# Substitutions in a minibinder against Rho6

The target is the Rho-related GTP-binding protein Rho6.

Target sequence: MKERRAPQPVVARCKLVLVGDVQCGKTAMLQVLAKDCYPETYVPTVFENYTACLETEEQRVELSLWDTSGSPYYDNVRPLCYSDSDAVLLCFDISRPETVDSALKKWRTEILDYCPSTRVLLIGCKTDLRTDLSTLMELSHQKQAPISYEQGCAIAKQLGAEIYLEGSAFTSEKSIHSIFRTASMLCLNKPSPLPQKSPVRSLSKRLLHLPSRSELISSTFKKEKAKSCSIM

Starting binder sequence: PSQAERDARELIRLIRNRLRILRKVVPKIGGEEEPVRIVAMKLEYVRRIIREAIALYPPGNRFRRQLEELLRELEEIMREFERRTQ

Computed backbone of the complex, before any changes:
């Protein structure tokens, strides 16, 4: 009897870094993908990494998703996240036109300084607010309106972003999954074999680590070594 | 090239990319306590990994020599960091 073997799935890996102003919607999008991995009283850290797996039409993609603080306090260290990024997702809030100004000035400059050859995708967050009466009234008092889809496309062109995508974490989980599916498909062409254990690959994985808030408060480097020797 | 050679080249590439970013970050670091601690922890973490990587190869190995050069480059960055934060 001939043995039939299922082919192993091809796993592509993609590193996405999310940047943008504080409270523009970056974290909420990641919460949709991570199914509420954040505590209810989330306190932003300078960096947070999430792993998600998405299936495209052709293969499974493992996403390494980096949430970054948009606070100016971290401007000089945020760029530590950019290393080996396949794309930067530059996020703005469609209900706050000043976040577009930040995207065109602050965020574009930072990206060009640290990762000038990396793909940039422009992401419009909070699209549900285009029909929110309170939001429309507040913007109208300032002689402003929410950013339209067509305006988002024009901003992406002005930035040199590869594409404009938008969605609402509040009202459309499908829109969030579509954003990240599209982003991962744009980064495909990096197929790699399934990971094999090796000392060198272990070092490569550890090299990607960035300090979390808890590690900054504690001796996390010592804890990492202690884990290796915890069974004495 | 063997898988072991591809893995070594990938590790070296990842280290170089970290050093490129750190060379730009270190001169811009200010006096803020938490950003300074973040950079200090990252510098030490990368140094440890390079030293562990060096230990995987015998003396004279080409990857070991590249890693030893990268360690010297990192130590230059670390000296600059110490000068700026003292």
């Amino acid at each position: 009897m001939k043995e039939r073997r299922a082919p192993q799935p091809v796993v592509a890996r993609c590193k996405l870094v999310l940047v943008g102003d504080v409270q523009c919607g970056k974290t909420a999008m990641l919460q949709v993908l991570a199914k509420d991995c954040y505590p209810e009283t989330y306190v932003p850290t300078v960096f947070e990494n999430y792993t998600a797996c998405l299936e495209t039409e052709e293969q499974r993609v493992e996403l390494s998703l980096w949430d970054t603080s948009g606070s100016p306090y971290y401007d000089n260290v945020r760029p530590l996240c950019y290393s080996d990024s396949d794309a930067v997702l530059l996020c703005f809030d469609i209900s706050r036109p000043e976040t577009v100004d930040s995207a065109l000035k602050k965020w574009r400059t930072e990206i060009l300084d640290y990762c000038p050859s990396t793909r940039v995708l422009l992401i419009g967050c909070k699209t549900d607010l285009r029909t929110d009466l309170s939001t429309l009234m507040e913007l109208s008092h300032q002689k402003q309106a929410p950013i339209s889809y067509e305006q988002g496309c024009a901003i992406a062109k002005q930035l040199g972003a590869e594409i404009y995508l938008e969605g609402s974490a509040f009202t459309s989980e499908k829109s969030i999954h579509s954003i990240f599916r599209t982003a991962s498909m744009l980064c495909l062409n990096k197929p790699s074999p399934l990971p094999q254990k090796s000392p060198v690959r272990s070092l490569s994985k550890r090299l990607l680590h960035l300090p979390s808030r808890s590690e900054l408060i504690s001796s996390t480097f010592k804890k990492e070594k202690a884990k290796s020797c915890s069974i004495m | 090239p063997s898988q072991a050679e591809r893995d070594a080249r990938e590790l070296i590439r990842l280290i170089r990319n970290r050093l490129r970013i750190l060379r730009k970050v270190v001169p811009k670091i200010g006096g803020e306590e938490e950003p300074v601690r973040i950079v200090a922890m990252k510098l030490e973490y990368v140094r440890r990994i390079i030293r562990e990587a060096i230990a995987l190869y015998p003396p004279g190995n080409r990857f070991r020599r590249q890693l030893e050069e990268l360690l010297r480059e990192l130590e230059e960055i670390m000296r600059e960091f110490e000068r700026r934060t003292q």

All structures and outcomes are computational predictions, and none has been confirmed by experiment.

## 1. L22W

Leu22, in the binder's first helix, rests against target Leu80. Replacing it with tryptophan is predicted to be harmless, and the starting design remains the parent, the best design so far. Trp22 meets the same leucine, so its extra bulk apparently adds little.

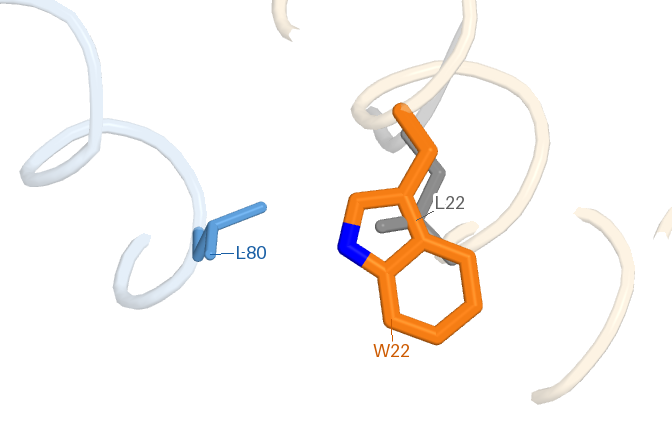
L22W beside Leu80, with the old side chain in gray, the new one in orange and target residues in blue. The close-ups each come from a single predicted structure, whose polar contacts are dashed; the discussion ignores those that don't recur across predictions.

## 2. I21Y + K24I + I38W

Binder Ile21 contacts target Pro79, Leu80 and Tyr114, while Lys24 lies against Tyr114 and hydrogen-bonds to the Asp113 backbone. Ile38, in the second helix, fits among target Val46, Tyr74, Val77, Pro211 and Leu216. Predicted affinity is about unchanged, and the parent stays. Tyr21 hydrogen-bonds to the target's Tyr114 backbone, Ile24 retains only the packing, and Trp38 reaches target Phe47, Leu80 and Cys81. Gains and losses may cancel.

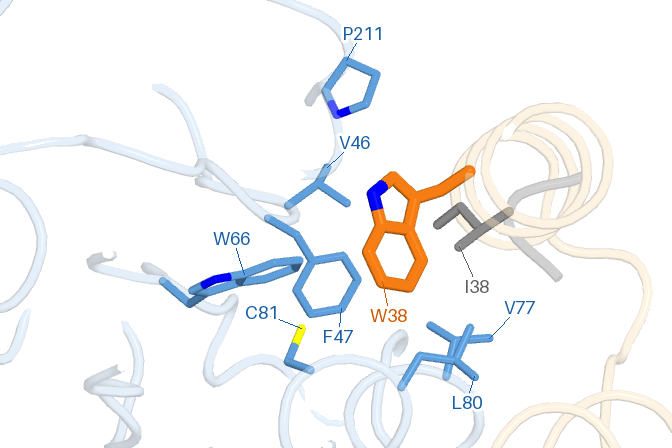
I38W with target Val46, Phe47, Val77, Leu80 and Cys81.

## 3. R37E

Binder Arg37 lies against target Leu216 and hydrogen-bonds to its backbone. The mutant is predicted to bind far worse and is discarded. Glu37 finds no stable partner, and the binder shifts, losing its first helix's contacts with target Asp84. A negative charge may be poorly tolerated here.

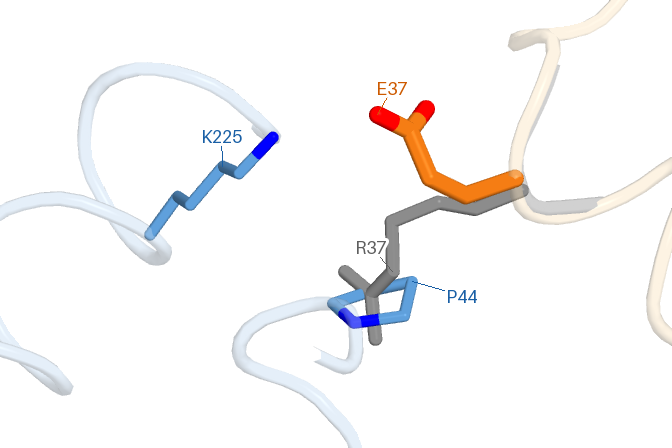
R37E with target Pro44 and Lys225, the old binder overlaid on the new pose.

## 4. L14V + K24R + E34P

Binder Leu14 contacts target Asp84 and Ser204, and Lys24 engages target Asp113 and Tyr114. Glu34 hydrogen-bonds to target Tyr73 and Tyr74. Predicted affinity is lower, so the parent is kept. Arg24 adds a salt bridge to Asp113, but Val14 trades its partners for target Leu207, and Pro34 loses both hydrogen bonds. These losses may outweigh the new bridge.

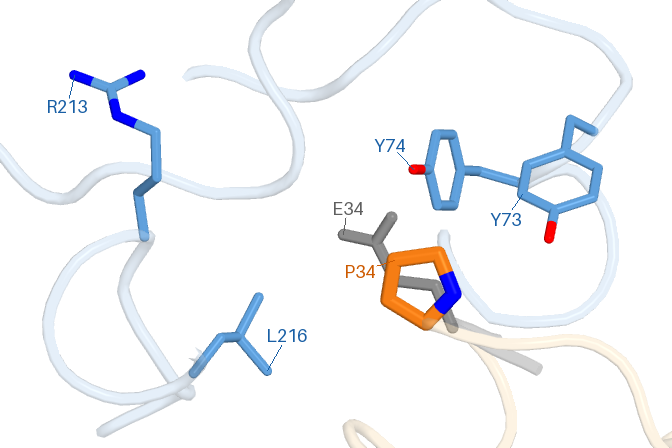
E34P with target Tyr73, Tyr74, Arg213 and Leu216.

## 5. I15V

Binder Ile15 touches target Leu207. Shortening it has no appreciable predicted effect and is not carried forward. Valine still reaches Leu207, suggesting that the extra carbon is dispensable.

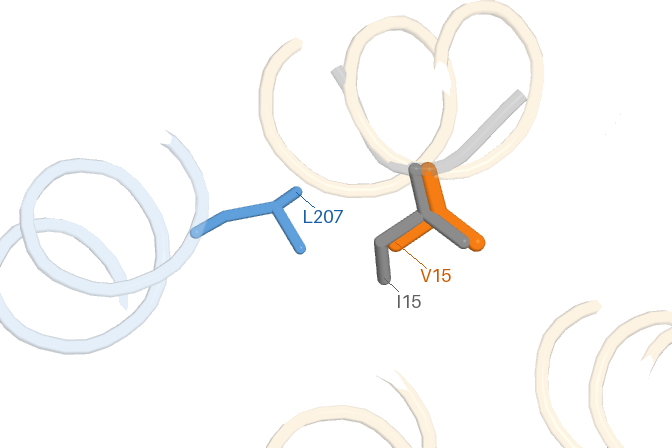
I15V beside target Leu207.

## 6. Y45E

Tyr45, in the binder's second helix, sits against target His209 and Phe221. Glutamate is predicted to be helpful, and this mutant becomes the parent. Glu45 keeps the His209 contact and gives up Phe221. Its charge may suit nearby target Arg206, but no salt bridge appears, and the contacts leave the gain unexplained.

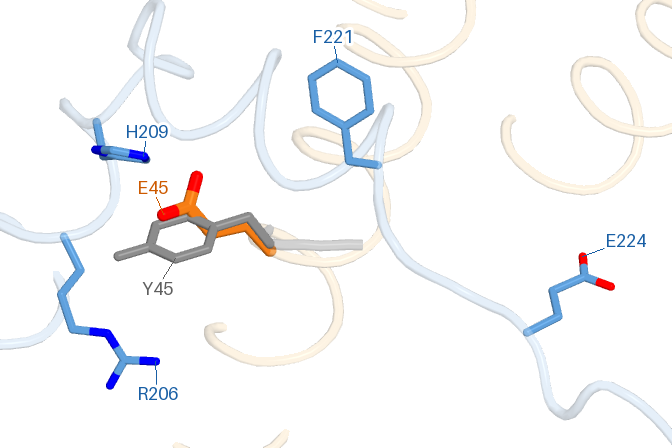
Y45E with target Arg206, His209, Phe221 and Glu224.

## 7. R37M

In the new parent, binder Arg37 only grazes target Leu216, Ser219 and Thr220. Methionine is predicted to be harmless but is not adopted. Its uncharged chain settles against those same residues. The earlier penalty for glutamate therefore probably reflects the added negative charge more than the missing arginine.

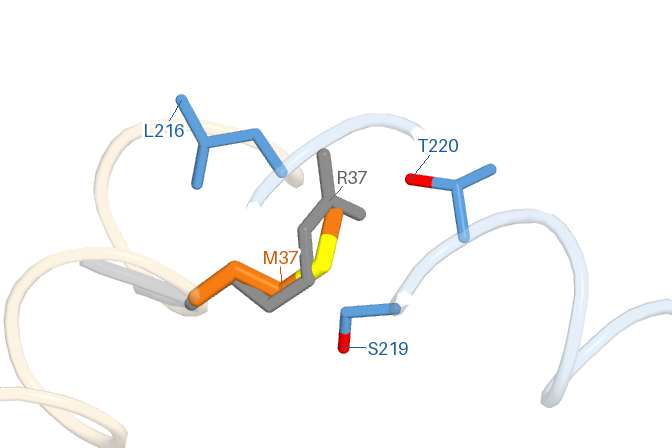
R37M with target Leu216, Ser219 and Thr220.

## 8. L22A + E52D + A53R

Binder Leu22 covers target Leu80, Glu52 contacts target Leu203 and forms a salt bridge with Arg206, and Ala53 brushes Leu203. Together the substitutions are predicted to be very harmful, and they are dropped. Ala22 hardly reaches Leu80, neither Asp52 nor Arg53 holds a contact, and the binder moves. Shortening two contacting side chains is a plausible cause, although neither change is tested alone.

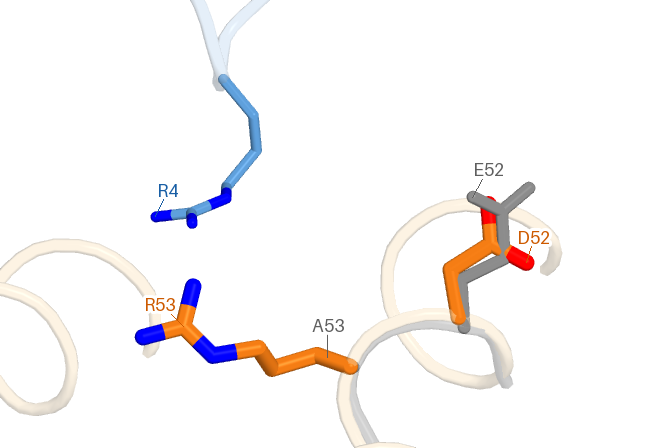
E52D and A53R with target Arg4, the old binder overlaid on the new pose.

## 9. P35Q + K42T + R48E

Binder Pro35 rests on target Tyr73 and Val77. Lys42 hydrogen-bonds to the backbone of target Leu207 and His209, and Arg48 skims target Arg206. The mutant is predicted to bind better and becomes the parent.

Gln35 hydrogen-bonds to the Tyr73 backbone, which proline cannot do, while Thr42 and Glu48 make only marginal contact. Binder Arg18 gives up its salt bridge with target Asp84 and now hydrogen-bonds to the backbone of Leu80 and Leu210 as well as Leu207. Removing Lys42 may make room for it, and Glu48 may relieve repulsion from Arg206, but the credit cannot be divided.

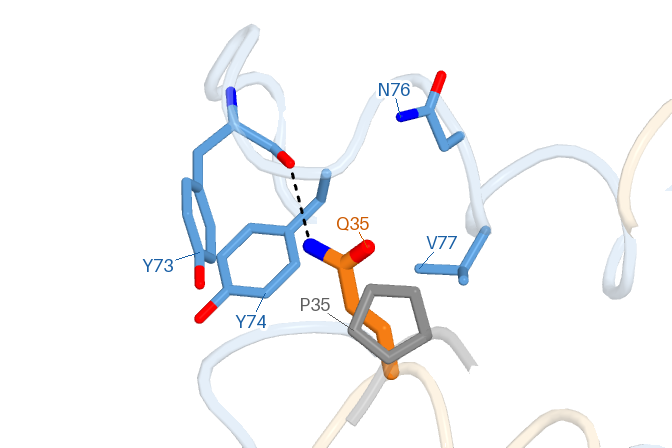
P35Q with target Tyr73, Tyr74, Asn76 and Val77.

## 10. A8T

Binder Ala8 lies just within reach of target Val200. Threonine leaves predicted affinity essentially where it was, and the parent stands. The contact remains faint, as expected at the edge of an interface.

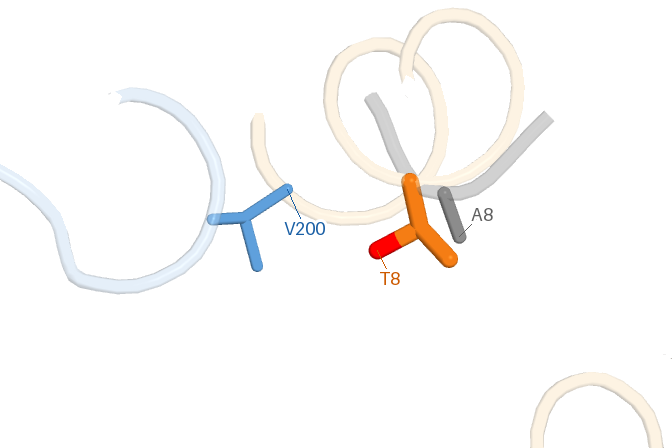
A8T near target Val200.

## 11. L14K + R18D + M41F

Binder Leu14 contacts target Asp84, Ser204 and Leu208. Arg18 bonds to the backbone of target Leu80, Leu207 and Leu210, while Met41 has no steady partner. Predicted affinity is much lower, and the mutant is rejected. Lys14 forms a salt bridge with Asp84 and Phe41 meets target Pro211. Asp18 bonds to target Ser83 but cannot donate hydrogen bonds to backbone carbonyls as arginine does, which may be the main loss.

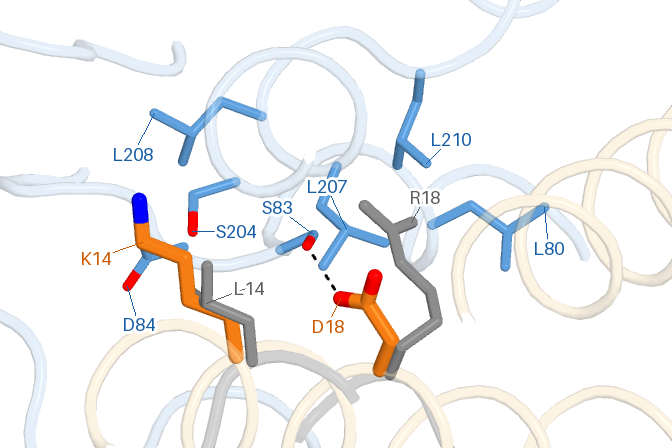
R18D and L14K with target Leu80, Ser83, Asp84, Leu207 and Leu210.

## 12. R18Q + Q35E + Q66R

Binder Arg18 bridges two stretches of target backbone, and Gln35 bonds to the backbone of target Tyr73. Gln66, in the third helix, makes no lasting contact. This combination is predicted to bind far worse, leaving the parent in place. Of the backbone bonds, Gln18 keeps only that to target Leu207. Glu35 loses its bond, and Arg66 remains unengaged. The depleted hydrogen bonding is the likely cause.

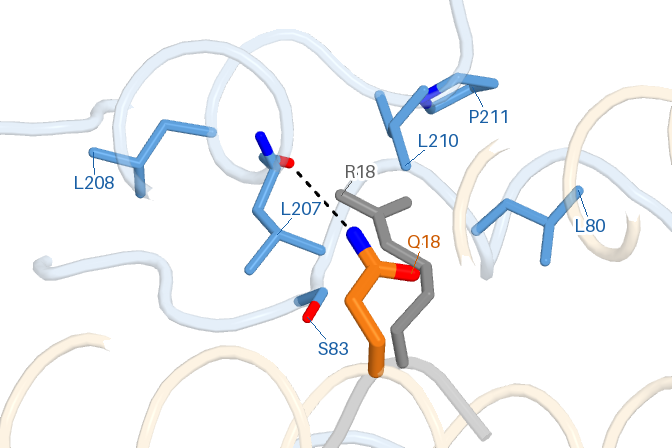
R18Q with target Leu80, Ser83, Leu207 and Leu210.

## 13. V25M + I49R + Y57F

Binder Val25 touches target Leu80, Ile49 nestles among target Leu203, Arg206 and Leu207, and Tyr57 grazes target Val200. The set is predicted to be strongly harmful and is not retained. Met25 extends to target Val77, Pro79 and Tyr114, and Phe57 stays peripheral. Arg49 loses Leu203 and puts a positive charge beside Arg206, making it the likeliest source of the penalty.

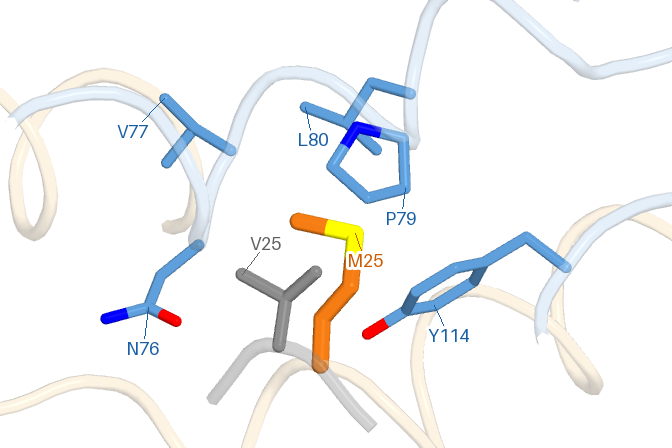
V25M with target Val77, Pro79, Leu80 and Tyr114.

## 14. K24Q

Binder Lys24 lies along target Tyr114 and bonds to the Asp113 backbone. With glutamine, predicted affinity falls sharply, so lysine stays. The binder repositions, bringing Gln24 to target Arg213 and losing contacts with target Asp84. Lysine may help fix the pose, although isoleucine was tolerated alongside I21Y + I38W, so the charge is not always required.

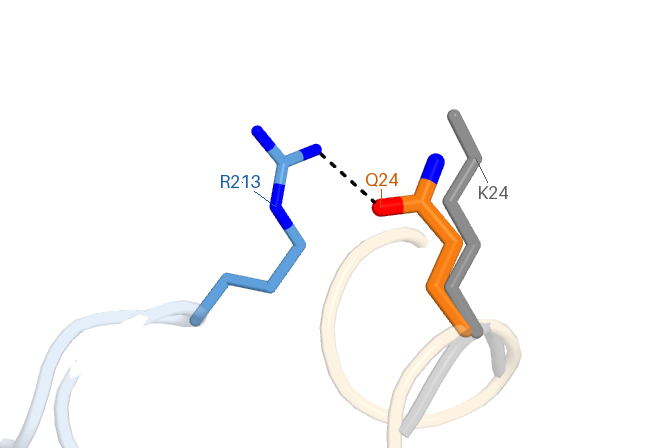
K24Q with target Arg213, the old binder overlaid on the new pose.

## 15. N17R

Binder Asn17 hydrogen-bonds to target Asp84. The mutant is predicted to bind about as well as the parent, which is kept. Arg17 forms a salt bridge instead, perhaps adding little because binder Arg13 already pairs with that aspartate.

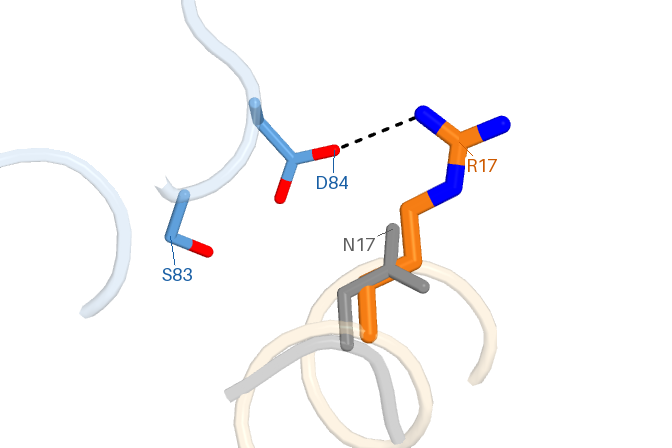
N17R with target Ser83 and Asp84.

## 16. I21S + I29Q + Q35T

Binder Ile21 fits against target Leu80, Tyr82, Ser83 and Tyr114. Ile29, in a loop, brushes target Asn76 and Val77, and Gln35 bonds to target Tyr73. Much weaker binding is predicted, and the substitutions are set aside. The pose changes, and all three new residues leave those partners. Serine is probably too small and polar for a site that accommodates isoleucine or tyrosine, though its effect is not isolated.

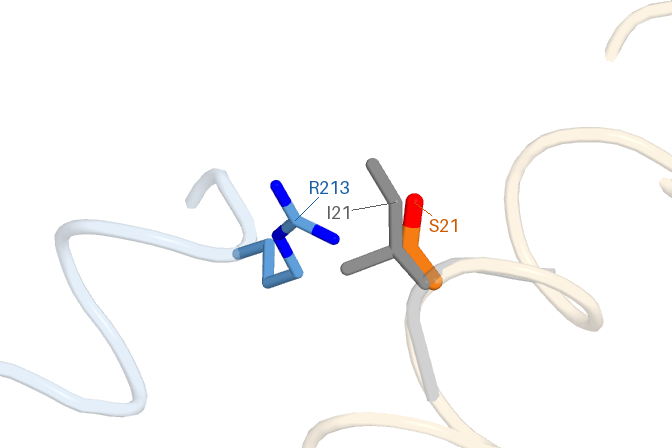
I21S with target Arg213, the old binder overlaid on the new pose.

## 17. I29V

Binder Ile29 makes only glancing contact with target Asn76 and Val77. Valine is predicted to be harmless, and the parent is unchanged. Val29 has no steady target contact, suggesting that this loop side chain contributes little.

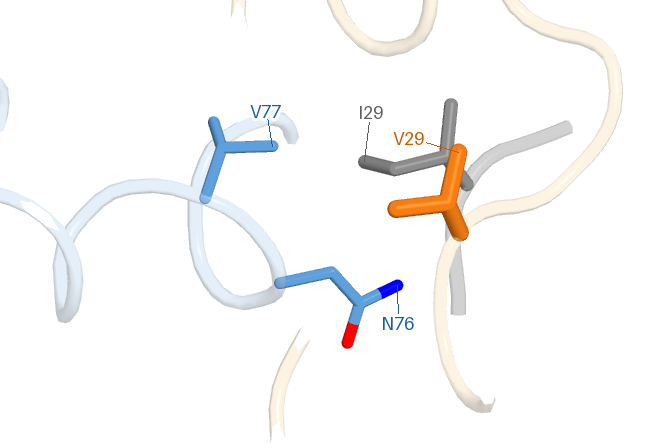
I29V near target Asn76 and Val77.

## 18. R18Q

Binder Arg18 bonds to the backbone of target Leu80, Leu207 and Leu210, despite lying near the positive target Lys15. Glutamine alone is predicted to be very harmful and is rejected. Gln18 merely touches Leu210, and the binder shifts. Arginine's reach and multiple hydrogen-bond donors appear important, which fits both earlier mutants at this position.

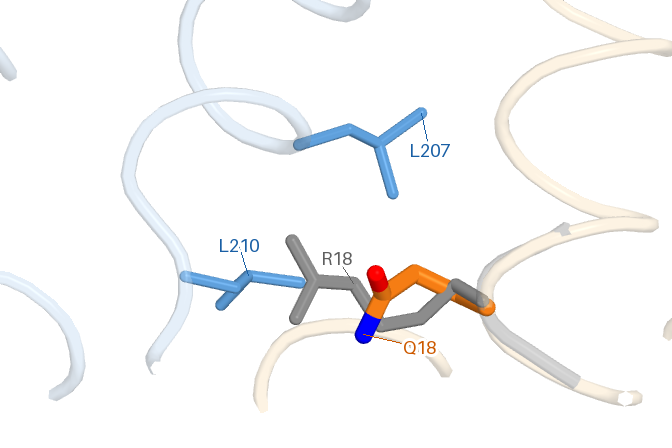
R18Q with target Leu207 and Leu210, the old binder overlaid on the new pose.

## The resulting design

The best design carries Y45E and P35Q + K42T + R48E. It is predicted to bind far better than the starting design, with a confidently modelled interface.

Final binder sequence: PSQAERDARELIRLIRNRLRILRKVVPKIGGEEEQVRIVAMTLEEVREIIREAIALYPPGNRFRRQLEELLRELEEIMREFERRTQ

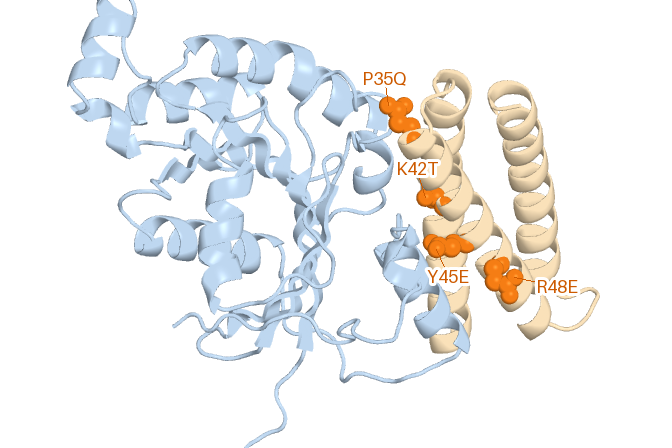
The final complex, with the target in pale blue, the binder in pale orange and the substituted side chains as orange spheres.

## What Rho6 asks of a binder

In the binder's first helix, the predictions most clearly favor Arg18, which links target backbone segments, and Lys24, beside target Asp113 and Tyr114. Target Asp84 is served by binder Arg13 and by a hydrogen-bond donor at position 17. The models also favor hydrophobic side chains at binder positions 21, 22 and 25 around target Leu80, and Leu14 against target Ser204 and Leu208, although this evidence comes mostly from combined substitutions.

In the second helix, the predictions favor Glu45 and the combination of Gln35, Thr42 and Glu48. Less directly, they support a hydrophobic residue at position 49 and an acid at position 52 long enough to reach target Arg206.

They argue against glutamine at binder position 18 or 24 and glutamate at 37 and, more tentatively, against small residues at 21 or 22 and positive charge at 49. Conservative changes at positions 8, 15 and 29 make little predicted difference.